Nanobody substitutions against a fungal cupin domain

The target is an (S)-ureidoglycine aminohydrolase cupin domain-containing protein from Phlebopus sp. FC_14, and the binder is a nanobody. Every structure and every verdict on binding here comes from computation, not measurement.

Target sequence: MPCHAKPTVHHFSDLQPLKHGFSMQDLLGHADDEHPATCGIFTLDQGHPVSFDKIPYHCFGTILEGELIVEDLDDPEEKTRVKAGDIVHVPRGSSVRWSTATSCKGTYVHLKPFGDDSFHKGVY

Starting nanobody: DVQLVESGGGVVQPGGSLRLSCVASGYTFGFLLMGWYRQAPGKEREKVAHILVSGRAVYADSAKGRFTISRDESKNTVYLQMNSLRPEDTAAYYCRADAQYTVDIYWGQGTLVTVSS

Predicted complex (target, then binder):
């Protein structure tokens, strides 16, 4: 089985806003019942945070440009600054707010079935 | 301009109860969270409880089982019901609200709670 690859440069220019200054698109994945995974891209604009309460799956990501501030909604004083080149893990069950002081774009892997839109519907 | 105004503080005996209120004005809705912090004389401000826009409440260990936070969206008001009060609960209590769609954080001026015989 060969690998599947999606070039991200073309898809970034086609992103549509989902919530305020946040855009995302699922690009690759599978719906394996035991080990589901969905990979995609996102962008976030300065001053336009987005949140999710109790994410039902593990989320991983890599920041390609800019930086991301991740706040723990259960302890709002807890902030993690993530910069370009960093790998980030947001564990299942986390409640978080994402923001940026400049701009941010990156990739993600959500451990959910490809085609599942619960992240798109749950982010606010 | 957003303003948070606390009320309901006062002097109460140990074991007593108080209900704090915080009314937000200059906004029709849209806080990601609202909550309560407190600062005793000579100590750092500490979290007591907050409630998310989802309705889920989060409590500091010192508040669990004794305090209840609730929210009335139609009045832009958050409440803290404090039961079984102890002398160590004596502090100035501050309302906090975080905007949902910006990174802005708002604080009230505080209301004083004194627990003493």
């Amino acid at each position: 089985m060969p690998c599947h690859a999606k070039p991200t440069v073309h898809h970034f220019s086609d992103l549509q806003p989902l919530k305020h200054g946040f855009s995302m698109q699922d690009l690759l994945g599978h719906a394996d019942d035991e080990h589901p995974a969905t990979c995609g891209i996102f962008t976030l604009d300065q001053g336009h945070p987005v949140s999710f309460d109790k994410i039902p799956y593990h989320c991983f990501g890599t920041i390609l440009e800019g930086e991301l501030i991740v706040e723990d909604l259960d302890d709002p004083e807890e902030k993690t600054r993530v910069k370009a080149g960093d790998i980030v893990h947001v564990p299942r069950g986390s409640s978080v707010r994402w923001s940026t002081a400049t701009s941010c774009k990156g990739t993600y892997v959500h451990l959910k079935p490809f085609g599942d839109d619960s992240f798109h519907k749950g982010v606010y | 301009d957003v303003q948070l105004v606390e009320s309901g503080g006062g002097v109460v005996q140990p074991g007593g109860s108080l209900r704090l209120s915080c009314v937000a004005s200059g906004y029709t809705f849209g806080f990601l969270l609202m909550g309560w912090y407190r600062q005793a004389p000579g100590k750092e401000r500490e979290k007591v409880a907050h409630i998310l826009v989802s309705g889920r409440a989060v409590y500091a260990d010192s508040a669990k089982g004794r305090f209840t936070i609730s929210r009335d969206e139609s009045k832009n008001t958050v409440y803290l019901q404090m039961n079984s009060l102890r002398p160590e609960d004596t502090a100035a209590y501050y309302c906090r609200a975080d905007a949902q769609y910006t990174v802005d954080i708002y604080w009230g001026q505080g209301t004083l709670v004194t627990v003493s015989s």

Residues are numbered sequentially along each chain, without an antibody numbering scheme. In the starting model, the binder's CDR2 lies against target Asp53, Lys54 and the loop from Leu73 to Pro76. Its CDR1 residue Leu32 rests on target Leu73, Arg97 and Tyr124, while CDR3 reaches target His20, Pro49, Glu77 and Arg97. Each mutant is made from the best design so far, called the baseline, and compared with it.

1. What follows from R56Y in CDR2? Prediction: binding is far weaker, and the baseline stays. Binder Arg56 forms salt bridges with target Asp53 and Asp74, hydrogen-bonds to Ser95 and lies against Lys54 despite their like charges. With tyrosine, no reliable complex emerges. A neutral ring probably cannot replace a positive group shared between two carboxylates.

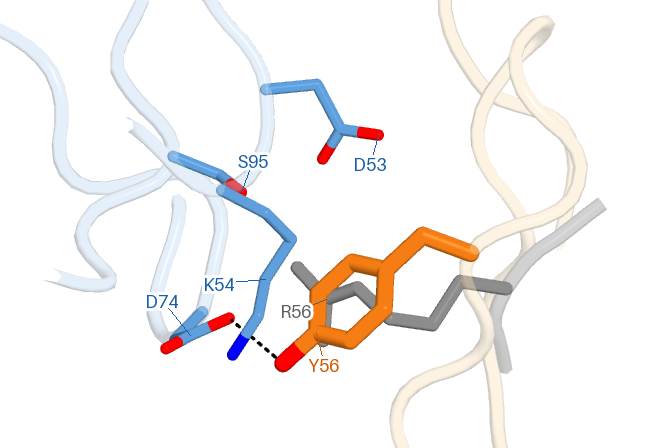
R56Y, with the old side chain gray, the new one orange, and target Asp53, Lys54, Asp74 and Ser95 blue. The close-ups each come from a single predicted structure, whose polar contacts are dashed; a bond that most other predictions lack is treated as absent in the text.

2. How does D98S/Y101H in CDR3 fare? Prediction: affinity is about the same, so neither substitution is kept. Serine removes a like-charge pairing between binder Asp98 and target Glu71 but finds no lasting partner. Binder Tyr101 rests on target His20, whereas histidine only grazes target Gly47 and Pro49. A gain and a loss may cancel, or both may be minor.

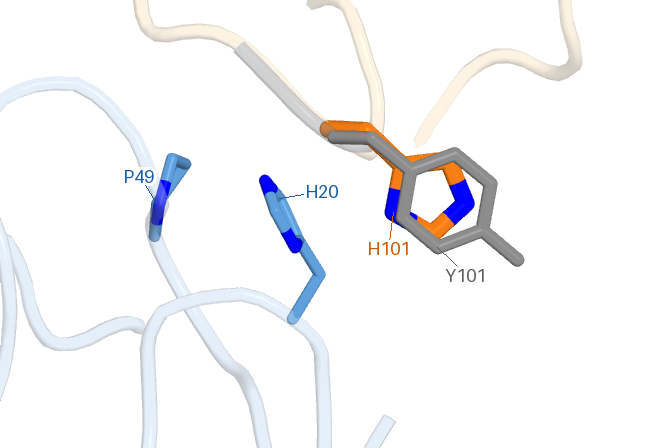
Y101H with target His20 and Pro49.

3. What does T102E/V103K do to CDR3? Prediction: the mutant scores far below the baseline and is dropped. Binder Thr102 makes a backbone hydrogen bond to target Arg97, and binder Val103 sits on target Pro49. The mutant has no dependable docked position. Two long, charged side chains may be costly to bury here, but their effects cannot be separated.

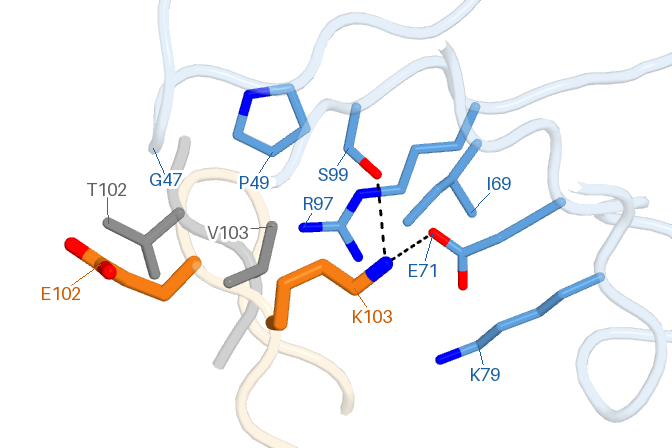
V103K and T102E with target Pro49, Glu71, Arg97 and Ser99.

4. What about T102M alone? Prediction: affinity is much lower, and threonine stays. Again the model cannot place the binder with confidence. Methionine could make the same backbone bond to target Arg97, so the contacts do not explain the loss. Short, branched threonine may help shape the loop.

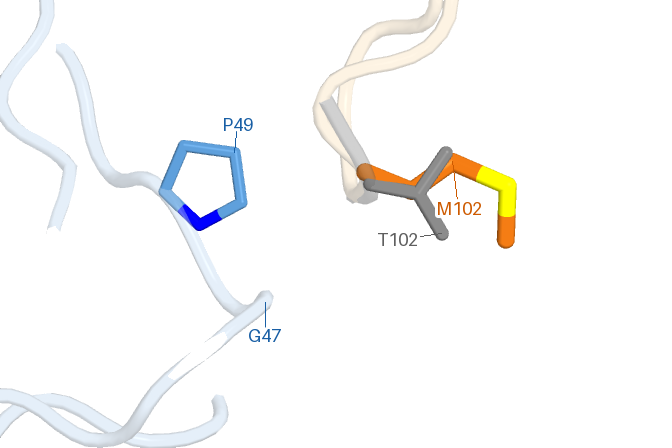
T102M with target Gly47 and Pro49.

5. How does Y101L in CDR3 compare? Prediction: it is expected to hurt badly and is discarded. The ring that lies on target His20 is gone, and no trustworthy arrangement is found. Since histidine was tolerated in mutant 2, a wholly nonpolar side chain may be the problem.

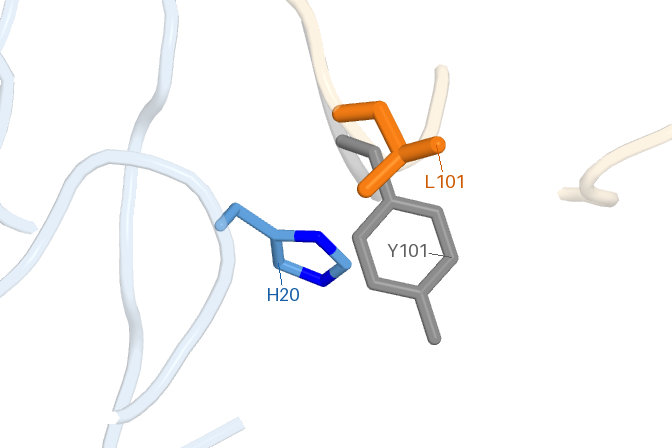
Y101L, laid onto the earlier design's pose, with target His20.

6. What is the effect of S54T in CDR2? Prediction: binding is stronger, and this becomes the baseline. Threonine keeps serine's hydrogen bond to target Asp53 and adds packing against both Asp53 and Tyr124. The extra methyl group seems to fill a small space without sacrificing the hydroxyl.

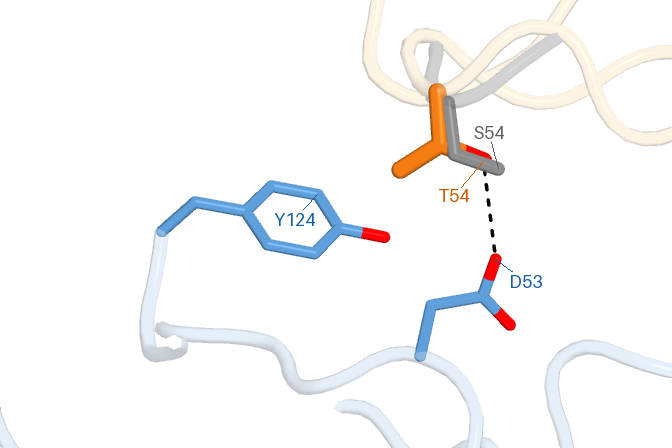
S54T with target Asp53 and Tyr124.

7. Where does Q100L in CDR3 rank? Prediction: it scores well below the baseline, which is retained. Binder Gln100 only brushes target Pro49, Arg97 and Tyr124, yet leucine leaves the binder without a convincing placement. Such light contacts do not account for so large a drop.

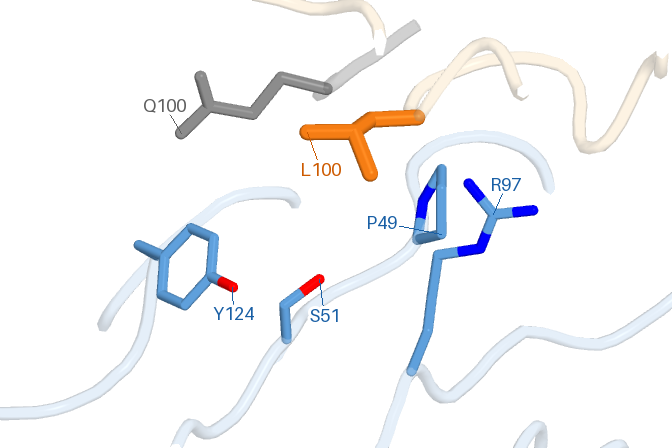
Q100L with target Pro49, Ser51, Arg97 and Tyr124.

8. What happens with A99G/Q100L? Prediction: affinity is roughly level with the baseline, and the pair is not adopted. Binder Gly99 preserves alanine's backbone hydrogen bond to target Arg97, and Leu100 now lies against target Tyr124. Only the glycine distinguishes this from mutant 7, so its flexibility may let the loop accommodate leucine.

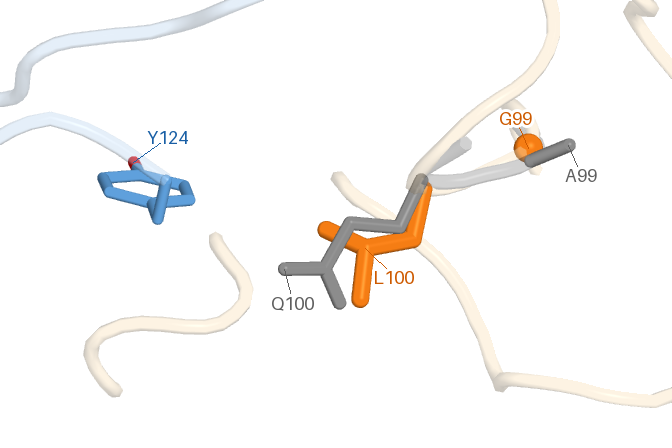
Q100L and A99G with target Tyr124.

9. How does F29G/Q100L/V103L, spanning CDR1 and CDR3, perform? Prediction: affinity is higher, and all three substitutions enter the baseline. Binder Leu100 again meets target Tyr124, and Leu103 takes over valine's contact with target Pro49. Binder position 29 has no persistent contact before or after. Given mutant 7, Leu100 evidently depends on its companions, though which one matters is unresolved.

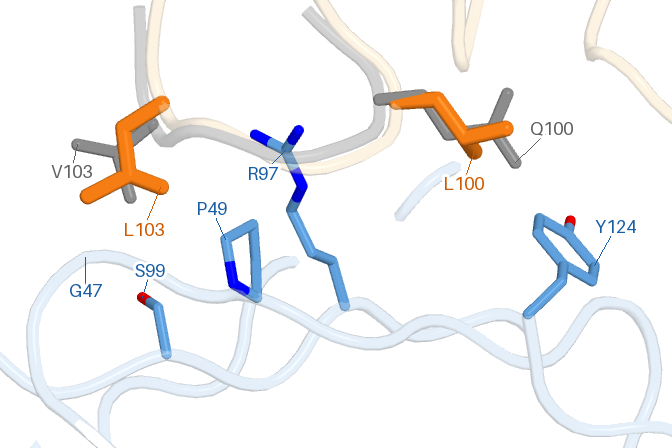
V103L and Q100L with target Pro49, Arg97, Ser99 and Tyr124.

10. What comes of H50Y/R96H/L103D, in CDR2 and CDR3? Prediction: binding is much weaker, and the baseline stands. Binder Tyr50 keeps histidine's hydrogen bond to the target Leu73 backbone and its contact with Pro76, but loses Asp74. Binder His96 gives up arginine's salt bridge to target Glu77, and Asp103 merely skims target Gly47, Pro49 and Ser99. Binder Leu52 also leaves target Leu73, while binder Asp98 approaches the like-charged target Glu71. Any of these changes could contribute.

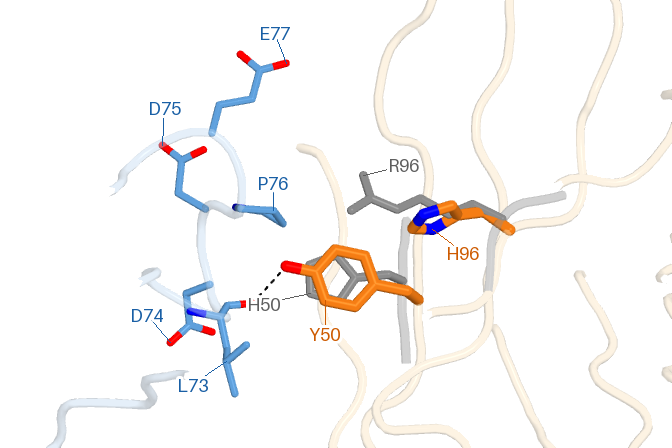
H50Y and R96H with target Leu73, Asp74, Pro76 and Glu77.

11. How does F31W/Y101D, in CDR1 and CDR3, turn out? Prediction: the pair is expected to help and joins the baseline. Binder Asp101 trades tyrosine's packing on target His20 for a salt bridge with target Lys19. Neither ring at binder position 31 holds a steady contact. The new charge pair is the likelier cause, although an indirect effect of tryptophan remains possible.

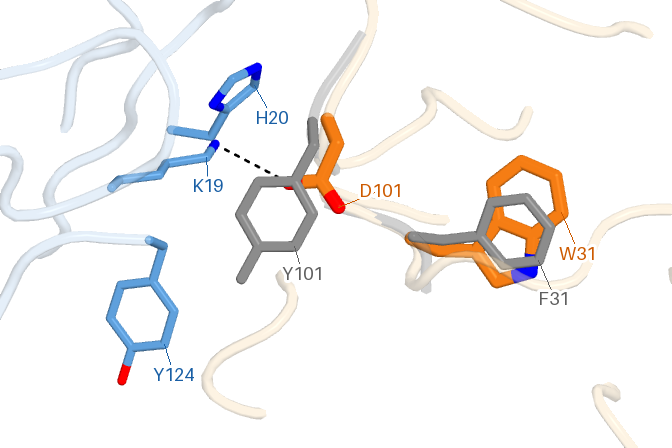
Y101D and F31W with target Lys19, His20 and Tyr124.

12. What does L103R in CDR3 change? Prediction: affinity is lower, so leucine stays. In this baseline, binder Leu103 covers target Pro49 and Ser99. Arginine leaves Pro49, lies along target Ile69 and Ser99, hydrogen-bonds to Ser99 and forms a salt bridge with Glu71, close to the positive Lys79. Binder Tyr37 gains a hydrogen bond to target Glu77, but binder Asp101 loses its bridge to Lys19. The new contacts apparently do not repay the lost ones.

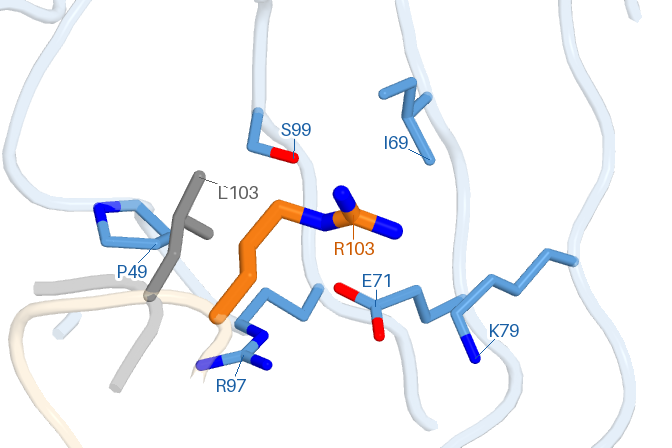
L103R with target Pro49, Ile69, Glu71, Lys79 and Ser99.

13. What results from T54V/R56G/L103I, in CDR2 and CDR3? Prediction: it falls far below the baseline and is set aside. Binder Val54 still touches target Asp53 and Tyr124 but has no hydroxyl to donate a hydrogen bond. Gly56 loses all of arginine's contacts, and Ile103 keeps target Pro49 but not Ser99. Binder Leu32 gains target Tyr124 and binder Tyr37 bonds to target Glu77, while the bridge to Lys19 disappears. Mutant 1 makes the missing arginine a strong suspect, without proving it responsible.

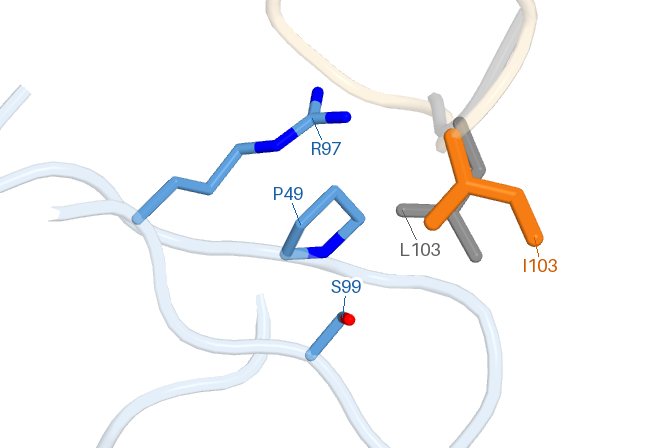
L103I with target Pro49, Arg97 and Ser99.

14. How does L33D/V53L, in CDR1 and CDR2, compare? Prediction: binding is far weaker, and neither is carried forward. Binder Leu33 lightly touches target Pro76, and Val53 rests on target Tyr124. The mutant yields no credible complex. Aspartate may be repelled by the acidic loop around Pro76, or leucine may crowd Tyr124.

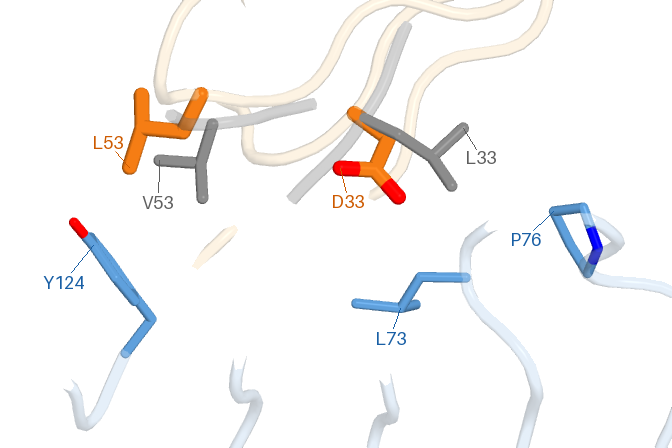
L33D and V53L, laid onto the earlier design's pose, with target Leu73, Pro76 and Tyr124.

15. What about L33F/T54L in the same two loops? Prediction: affinity is much lower, leaving the baseline unchanged. The binder's placement becomes uncertain. Leucine cannot make binder Thr54's hydrogen bond to target Asp53 and may be too large beside Tyr124. Phenylalanine also adds bulk near target Pro76, so either substitution could be responsible.

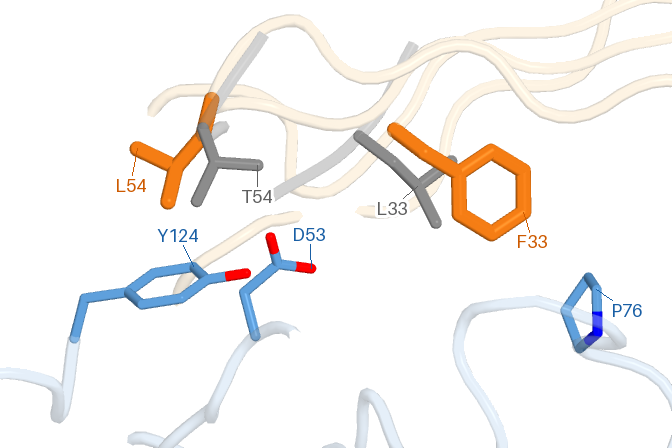
T54L and L33F with target Asp53, Pro76 and Tyr124.

16. What is the outcome of H50V/L103M, in CDR2 and CDR3? Prediction: the pair is expected to hurt considerably and is not kept. Binder Val50 loses histidine's hydrogen bond to the target Leu73 backbone and its packing on Asp74 and Pro76. Met103 retains target Pro49 and Ser99 and adds Arg97, but the bridge to Lys19 breaks again. Losing histidine's grip is a plausible cause, though untested alone.

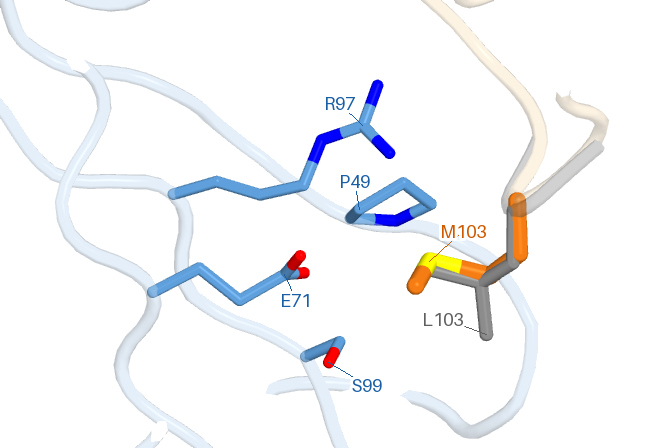
L103M with target Pro49, Glu71, Arg97 and Ser99.

17. How does L33Y in CDR1 fare? Prediction: binding is weaker, and leucine remains. Tyrosine lies firmly against target Pro76, which leucine only brushes. The added contact does not explain the decline, but a large ring may sit awkwardly here.

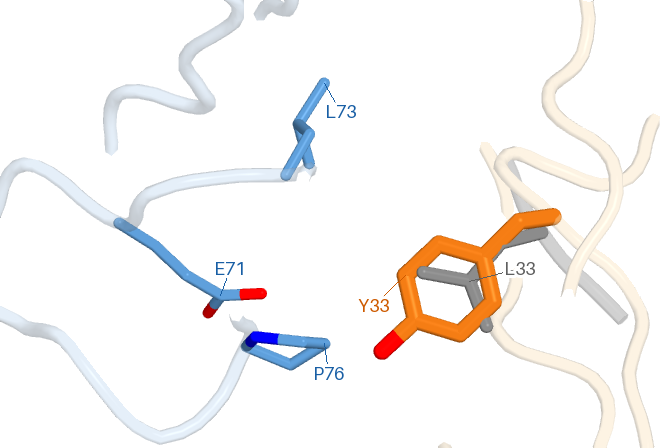
L33Y with target Glu71, Leu73 and Pro76.

18. What does L33F/D101Y do in CDR1 and CDR3? Prediction: it scores below the baseline and is not adopted. Binder Phe33 presses on target Pro76, while Tyr101 returns to target His20 at the expense of the Lys19 salt bridge. Mutants 11 and 17 suggest that both could cost something. This complex holds together with Phe33, which hints that T54L was the greater problem in mutant 15.

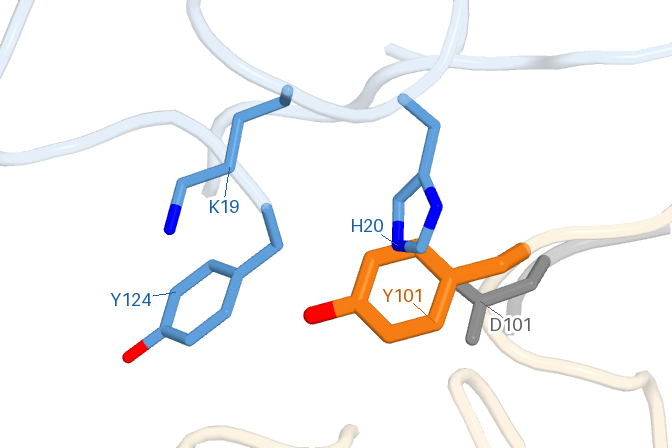
D101Y with target Lys19, His20 and Tyr124.

The best design overall is mutant 11, carrying F29G/F31W/S54T/Q100L/Y101D/V103L. It is predicted to bind far more strongly than the start, with moderate confidence in the modelled interface.

Its sequence: DVQLVESGGGVVQPGGSLRLSCVASGYTGGWLLMGWYRQAPGKEREKVAHILVTGRAVYADSAKGRFTISRDESKNTVYLQMNSLRPEDTAAYYCRADALDTLDIYWGQGTLVTVSS

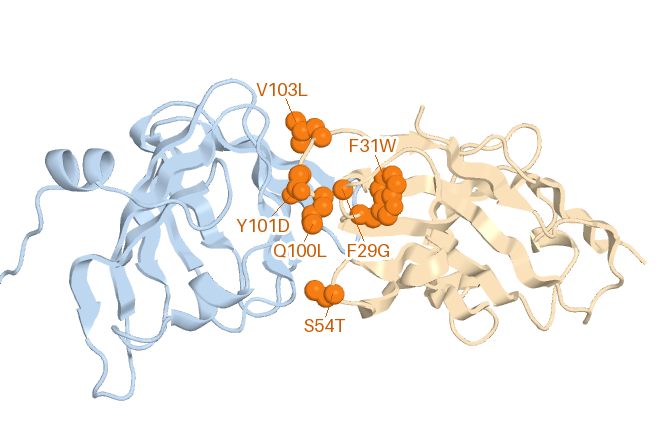
The whole final complex, with the target pale blue, the binder pale orange and side chains that differ from the start as orange spheres.

Against this target, the predictions favor a CDR2 with precise polar contacts. Binder position 56 wants arginine to pair with target Asp53 and Asp74, and position 54 wants threonine, bonding to Asp53 while touching Tyr124. Histidine at binder position 50 holds the target's Leu73 backbone, supported by binder Leu32 and Leu52 on Leu73 and Val53 on Tyr124.

In CDR3, they favor aspartate at binder position 101 for target Lys19, threonine at 102, and leucine at 103 over target Pro49 and Ser99. Binder Leu100 lies on target Tyr124 and bonds through its backbone to Lys19, but is favored only alongside other substitutions. The predictions argue against aromatic rings at binder position 33, long side chains at 102, charges at 103, and purely nonpolar residues at 50, 54 or 101, although several of these were tried only in combination. Even modest changes at binder position 103 deserve care, since every one tried with Asp101 present came with loss of the salt bridge to target Lys19.